Designing a minibinder against a CBS domain

A tyrosine stood out on our target, a CBS domain from Thermoproteaceae: it lay against the binder's opening loop, first helix and second helix at once. Around it stretched a largely helical, nonpolar surface, bordered by arginines.

The target sequence: MSLGQFVKRSPLTARPETPLREIVRLMAENNVGSVVLVDDANKPVGIITERDVVKALARGLTLDDQASRAGTMGDLVTAQPSEDAYVALKRMRERRIRHLVLVNNDGTLAGVISIRDLLEDVALKYLGDKVWWPPPED

The starting binder, with 78 residues and three helices: QSLFEEFLEWMEEDASKGTSPPSIELKQIVKDIRKFLKDYEKELRKAGSSKDRLKIYNSYKKEYRRMIDRAIDVWDQI

A model of the two together, with the target as the first chain:
């Protein structure tokens, strides 16, 4: 199974200099827990989560501060949509990450997979697969 | 080993690293999921037809989804 099969929707993006006020508005209005930070070429350079915003405010940042001051910048863990989901899951487990940013061959953003999205699909598939195996004895 | 078993093992590993209320709850939820699936597979084994197996699946699906959603919610706290 490839990672691309688990992408639920287009990721929300913003510029790294976007104020946190706008980030939280985007999260709330679109019911999403993360926003990918992209450069002028639509290449991911960071990610900001709801948890990142809460932590930033607790540390004294304000809603006028840039997303780049609160989010994860650099060292972003990425994968291609064609990557095997089992290999990707093992890498997410090793790196202790709960979100995986997908990129195209040219480095542009292709999607985001959360651990929740992946687990929900995988868990339901597991239950359904048992219906067919083992075959009925009759 | 299935992708789902990898997730269960990962949740168990994370739960075992702490003694916080979410860690304790997650450990119990994973045990409950494993028991639920064992009971489910036992019921499927008793079924004599694909129609009966689908009926069992539909009867288990709602509670299963609830257990998985709860596990994820608790796991997010860790």
């Amino acid at each position: 199974m490839s990672l691309g099969q688990f992408v639920k929707r287009s990721p929300l993006t913003a510029r790294p200099e976007t104020p946190l006020r706008e980030i939280v508005r985007l999260m709330a209005e679109n019911n999403v827990g993360s926003v990918v930070l992209v450069d002028d070429a639509n290449k991911p350079v960071g990610i900001i989560t709801e948890r990142d915003v809460v932590k930033a405010l607790a540390r004294g940042l304000t809603l006028d501060d840039q997303a780049s001051r609160a989010g994860t910048m650099g060292d972003l863990v990425t994968a291609q949509p064609s990557e095997d989901a089992y290999v990707a899951l093992k890498r997410m487990r090793e790196r202790r990450i709960r979100h995986l940013v997908l990129v195209n061959n040219d480095g542009t953003l292709a999607g985001v997979i959360s651990i929740r999205d992946l687990l929900e699909d995988v868990a339901l598939k597991y239950l359904g697969d048992k219906v067919w195996w083992p075959p009925p004895e009759d | 080993q299935s992708l789902f078993e990898e997730f269960l093992e990962w949740m168990e590993e994370d739960a075992s690293k702490g003694t916080s209320p979410p860690s304790i709850e997650l450990k119990q939820i994973v045990k409950d999921i494993r028991k639920f699936l064992k009971d489910y597979e036992k019921e499927l084994r008793k079924a004599g037809s694909s129609k009966d197996r689908l009926k069992i699946y539909n009867s288990y699906k709602k509670e299963y989804r609830r257990m998985i959603d709860r596990a994820i919610d608790v796991w997010d706290q860790i």

Every structure here, and every gain, loss or tie, was estimated by computation rather than measured. Each variant was built on the running best, initially the starting binder, and only predicted improvements were carried forward.

1. We began with I68->Y in helix 3, where isoleucine rested on the target's A123. This variant was predicted to keep the affinity of the running best. Tyrosine touched the same alanine, so its extra bulk apparently added little.

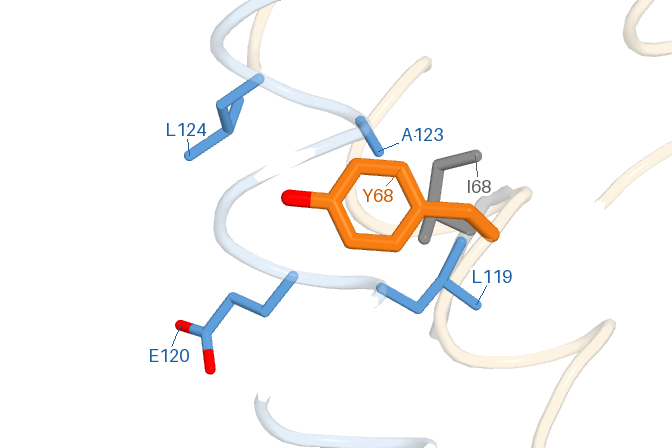
I68->Y near target L119, E120, A123 and L124, with the old side chain gray, the new one orange and target residues blue. Each close-up shows one of several predicted models, with close polar atoms joined by dashes; the text goes by what most predictions agree on, which may be fewer bonds.

2. W10->Q + K17->Y changed helix 1. The tryptophan lay against target L89, M92, R93 and I115, and the lysine near the similarly charged R96. This pair versus the running best: weaker, by prediction. Glutamine only grazed R93, and tyrosine found no steady partner. Losing the broad ring probably mattered, although neither substitution was tested alone.

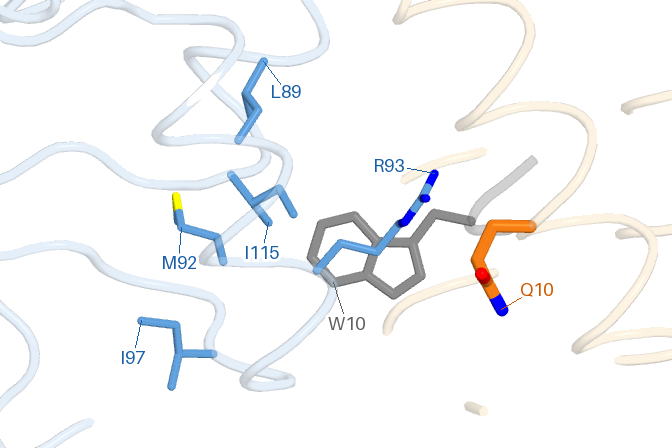
W10->Q near target L89, M92, R93 and I115.

3. R53->L replaced a helix 3 arginine that hydrogen-bonded to the target backbone at V131 and P134. For this binder, modelled association was on par with the running best. Leucine merely brushed V131, suggesting those bonds were dispensable.

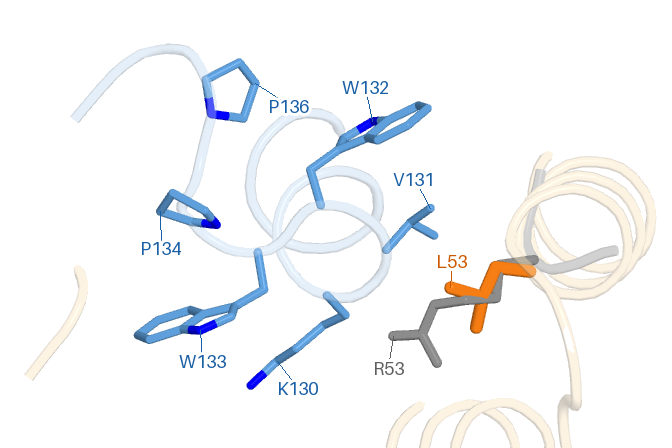
R53->L near target V131, W133 and P134.

4. Y57->N removed a helix 3 ring that covered target L127, G128 and V131. The variant was expected to hold its affinity. Asparagine still touched V131 and hydrogen-bonded to the L127 backbone, perhaps offsetting its smaller surface.

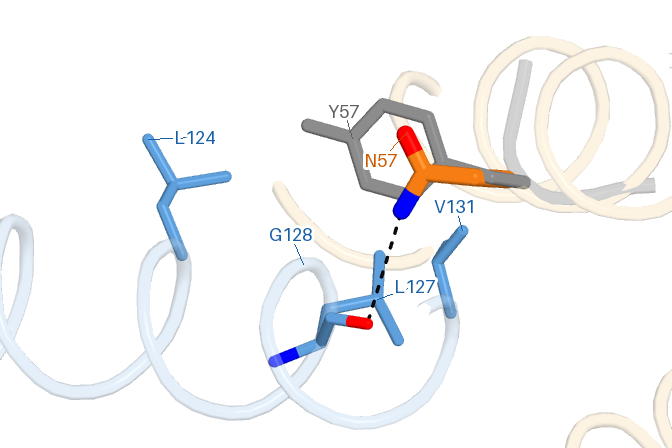
Y57->N near target L127, G128 and V131.

5. L3->K + L37->P replaced a helix 1 leucine touching target A85, Y86, L89 and V122, and a helix 2 leucine touching Y126, our opening tyrosine. Predicted binding versus the running best: weaker. Lysine retained only Y86, while proline met target L127. A charge suits a nonpolar patch poorly, and proline disrupts helices, so either could have been responsible.

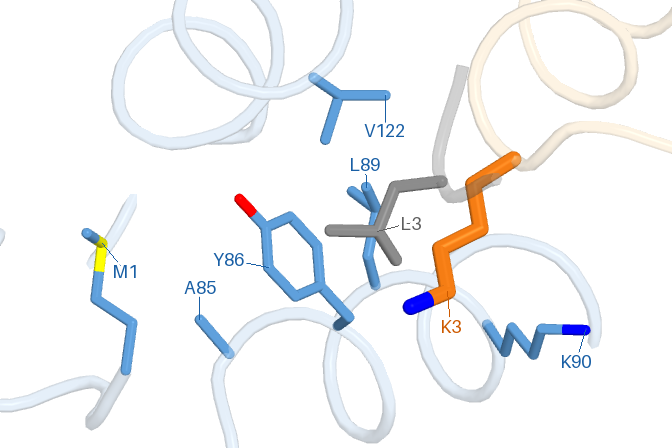
L3->K near target A85, Y86, L89 and V122.

6. R53->Y + W75->E altered helix 3, where the arginine bonded to target V131 and P134, and the tryptophan leaned on R98, I115 and L119. Computed association was disfavored relative to the running best. Tyrosine met target P134 and P135, and glutamate made only a salt bridge to R98. Since position 53 tolerated other replacements, the missing tryptophan seemed the likelier cause.

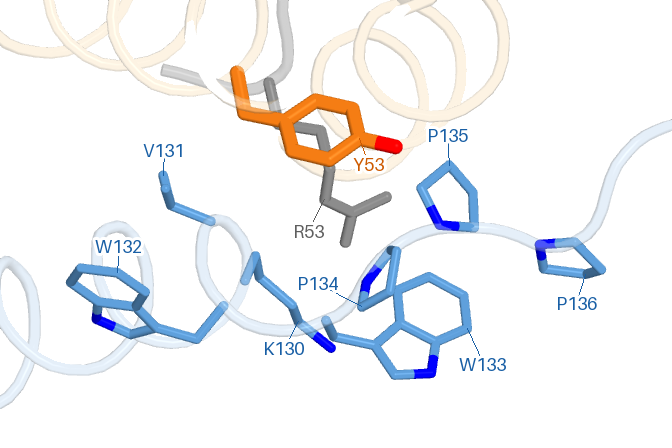
R53->Y near target V131, P134 and P135.

7. E9->A trimmed a helix 1 glutamate that scarcely reached target R93. The variant was predicted to match the running best in affinity. Alanine's contact was equally faint, as befitted a position on the rim.

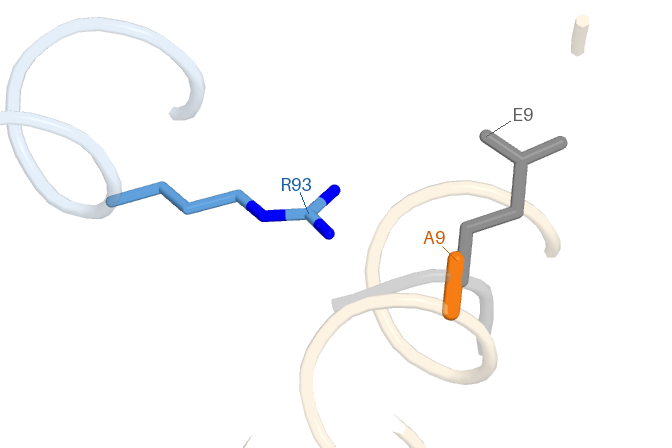
E9->A near target R93.

8. F4->W + I72->Q changed a helix 1 ring lying on target L119, V122, A123 and Y126, and a helix 3 isoleucine on R116 and L119. The pair versus the running best: equivalent, as modelled. Tryptophan lost V122, while glutamine kept both partners and hydrogen-bonded to the R116 backbone. Small gains and losses may have cancelled.

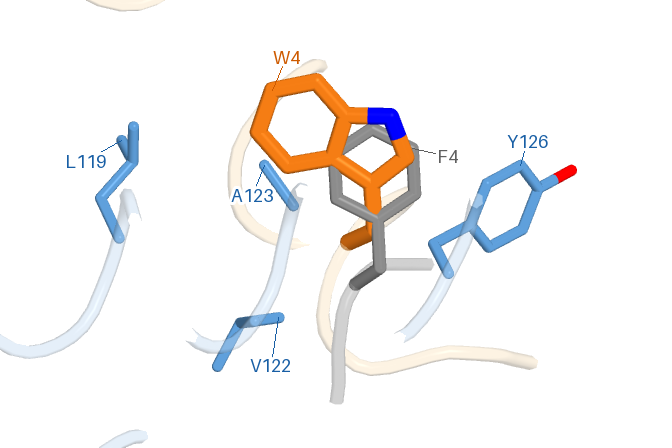
F4->W near target L119, V122, A123 and Y126.

9. F7->R + K17->L replaced, in helix 1, a phenylalanine nestled among target L89, I115, L118, L119 and V122, and the lysine near R96. Predicted association was strongly disfavored relative to the running best. Arginine lost L118 and V122, and leucine made no lasting contact. Burying a charge among nonpolar side chains was the probable cost, though the pairing left that unproven.

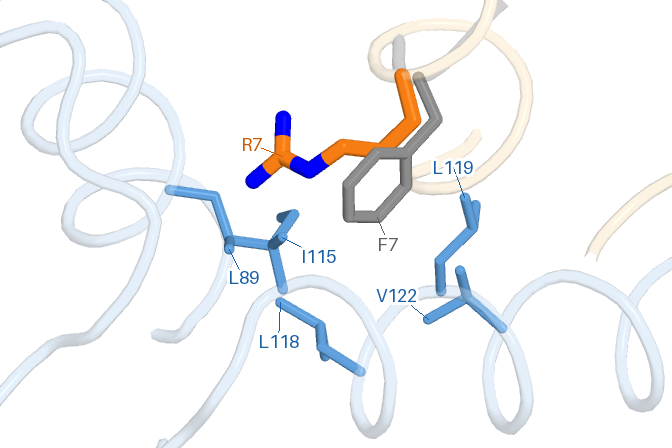
F7->R near target L89, I115, L118, L119 and V122.

10. Next came E6->K + Y57->F. The helix 1 glutamate touched target L89, hydrogen-bonded to Y86 and paired with R93; the tyrosine covered L127, G128 and V131. The variant was computed to retain its affinity. Lysine touched only Y86, while phenylalanine added target L124. The binder's D14 picked up R93, possibly compensating for the broken salt bridge.

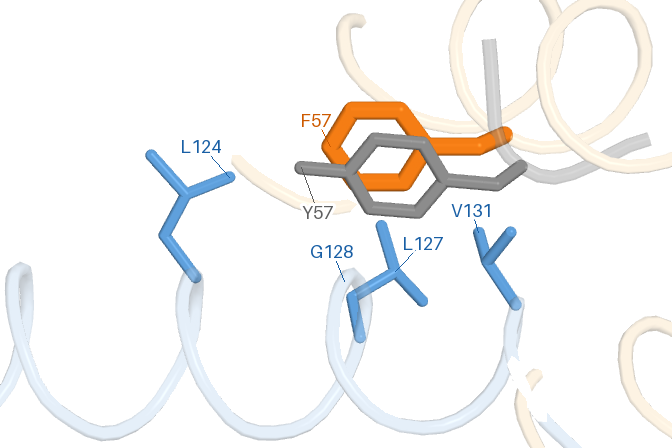
Y57->F near target L124, L127, G128 and V131.

11. Y40->I + R53->F replaced a helix 2 tyrosine that touched target K130 and hydrogen-bonded to the L127 backbone, along with the arginine bonded to V131 and P134. Expected binding versus the running best: equivalent. Isoleucine stayed against L127, and phenylalanine settled on target W132 and W133. New packing may have replaced the hydrogen bonds.

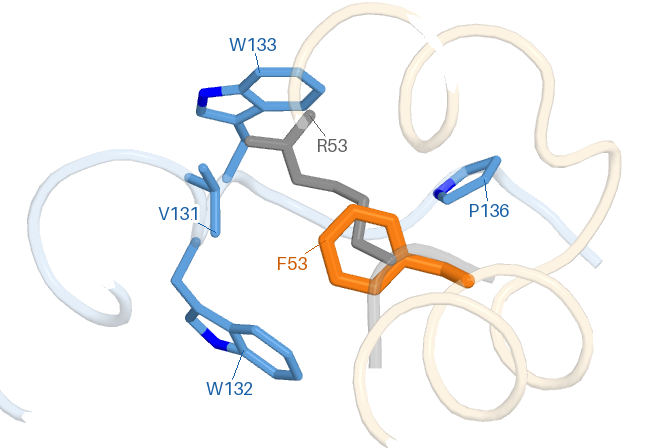
R53->F near target V131, W132 and W133, with the old binder superimposed on the new pose.

12. E6->D + S49->V shortened the glutamate contacting target Y86, L89 and R93, and replaced a loop serine that skimmed P136. Modelled association was level with the running best. Aspartate hardly reached those partners, and valine had no stable contact, again suggesting that position 6 contributed little.

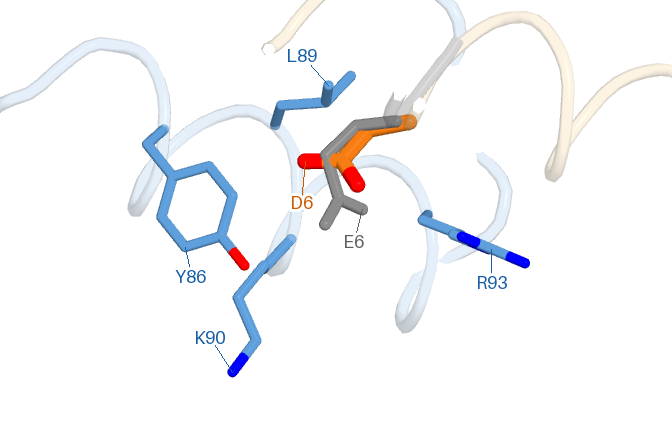
E6->D near target Y86, L89 and R93.

13. Y57->K + R65->K changed helix 3, where the tyrosine met target L127, G128 and V131, and the arginine met L124. The variant was predicted to keep the running best's affinity. The lysines preserved all these contacts except G128, plausibly through their long hydrocarbon stems.

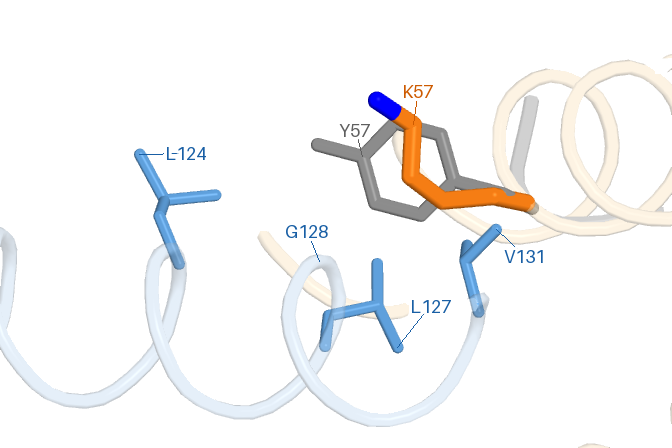
Y57->K near target L124, L127, G128 and V131.

14. L3->M + I72->L exchanged the helix 1 leucine on target A85, Y86, L89 and V122, and the helix 3 isoleucine on R116 and L119. Predicted binding versus the running best: stronger, so both substitutions were carried forward. Each kept its partners, while the binder's Q1 backbone bonded to target Y86 and the binder's I68 reached L119. A better nonpolar fit seemed likely, but neither substitution could take sole credit.

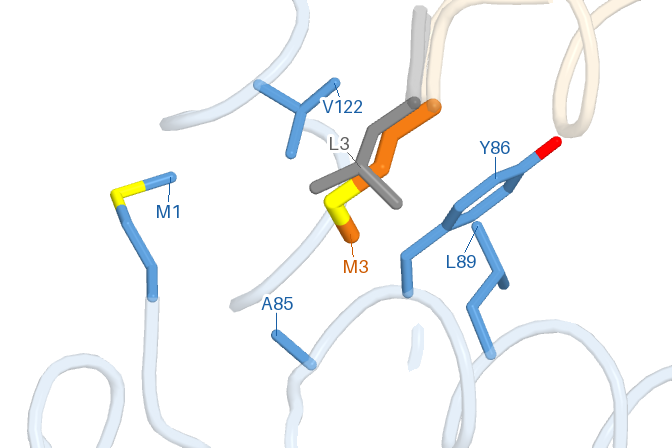
L3->M near target A85, Y86, L89 and V122.

15. On that new running best, Y57->F + D69->H changed the tyrosine over target L127, G128 and V131, and a helix 3 aspartate near the likewise negative E120. Computed association was on par with the running best. Phenylalanine added target L124, and histidine hydrogen-bonded to E120. These favorable-looking contacts did not explain the tie.

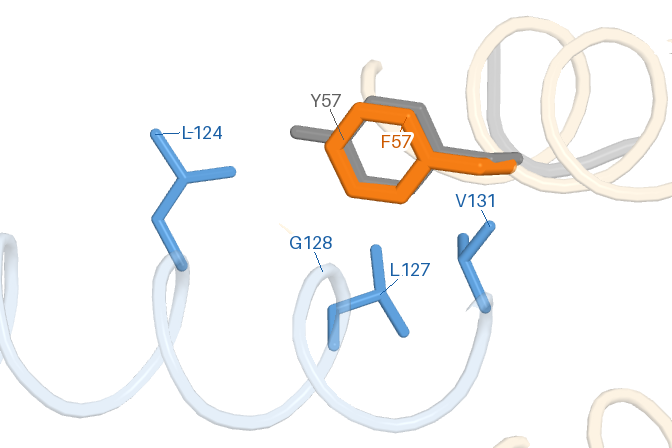
Y57->F near target L124, L127, G128 and V131.

16. D76->E + I78->L altered the binder's tail end. The aspartate paired with target R116 and bonded through its backbone to R51; the isoleucine grazed R51 and R98. The variant was expected to maintain its affinity. Glutamate lost the R51 bond but kept the salt bridge, and leucine remained peripheral, so the useful chemistry apparently survived.

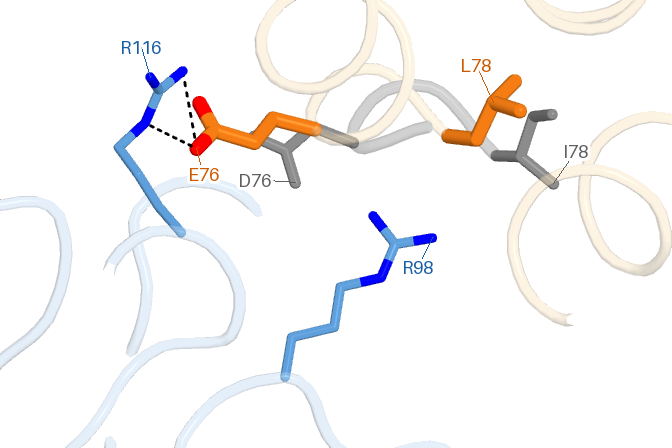
D76->E + I78->L near target R98 and R116.

17. F7->I replaced the helix 1 ring surrounded by target L89, I115, L118, L119 and V122. For this binder, predicted association was favored over the running best, and the substitution was kept. Isoleucine held all but V122, while the binder's E5 gained a hydrogen bond to target Y126 and the binder's W10 reached R96. Perhaps a smaller, still nonpolar side chain let the helix settle better.

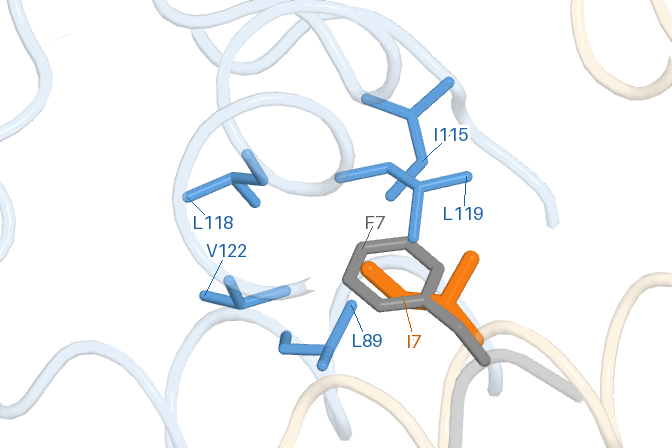
F7->I near target L89, I115, L118, L119 and V122.

The best design overall carried L3->M + F7->I + I72->L and was predicted to bind far better than the starting binder.

Its sequence: QSMFEEILEWMEEDASKGTSPPSIELKQIVKDIRKFLKDYEKELRKAGSSKDRLKIYNSYKKEYRRMIDRALDVWDQI

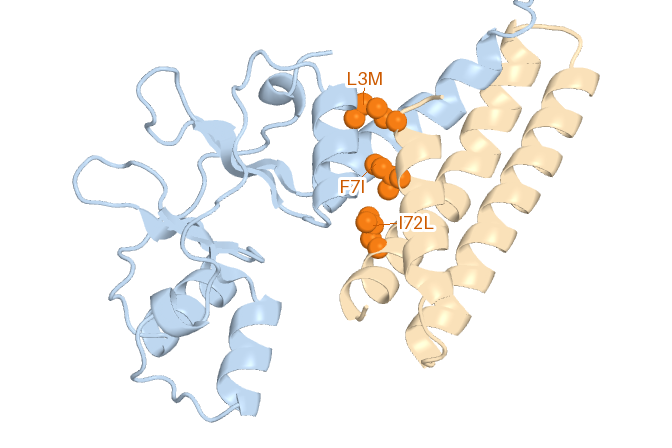
The final complex, with the target pale blue, the binder pale orange and side chains that differ from the start as orange spheres.

So what did this target want? The predictions favored a nonpolar face on binder helix 1, laid against target L89, I115, L118, L119 and V122: methionine at position 3, an aromatic ring at 4, isoleucine at 7 and tryptophan at 10. On helix 3 they favored leucine at 72 and tryptophan at 75. Of these choices, only isoleucine at 7 was tested alone.

Binder positions 6, 9, 40, 53, 57 and 68 accepted quite different side chains, and extra hydrogen bonds did not reliably raise predicted affinity. The changes to avoid, each seen only within a pair, were a positive charge at 3 or 7, a smaller polar residue in place of either tryptophan, and proline within helix 2.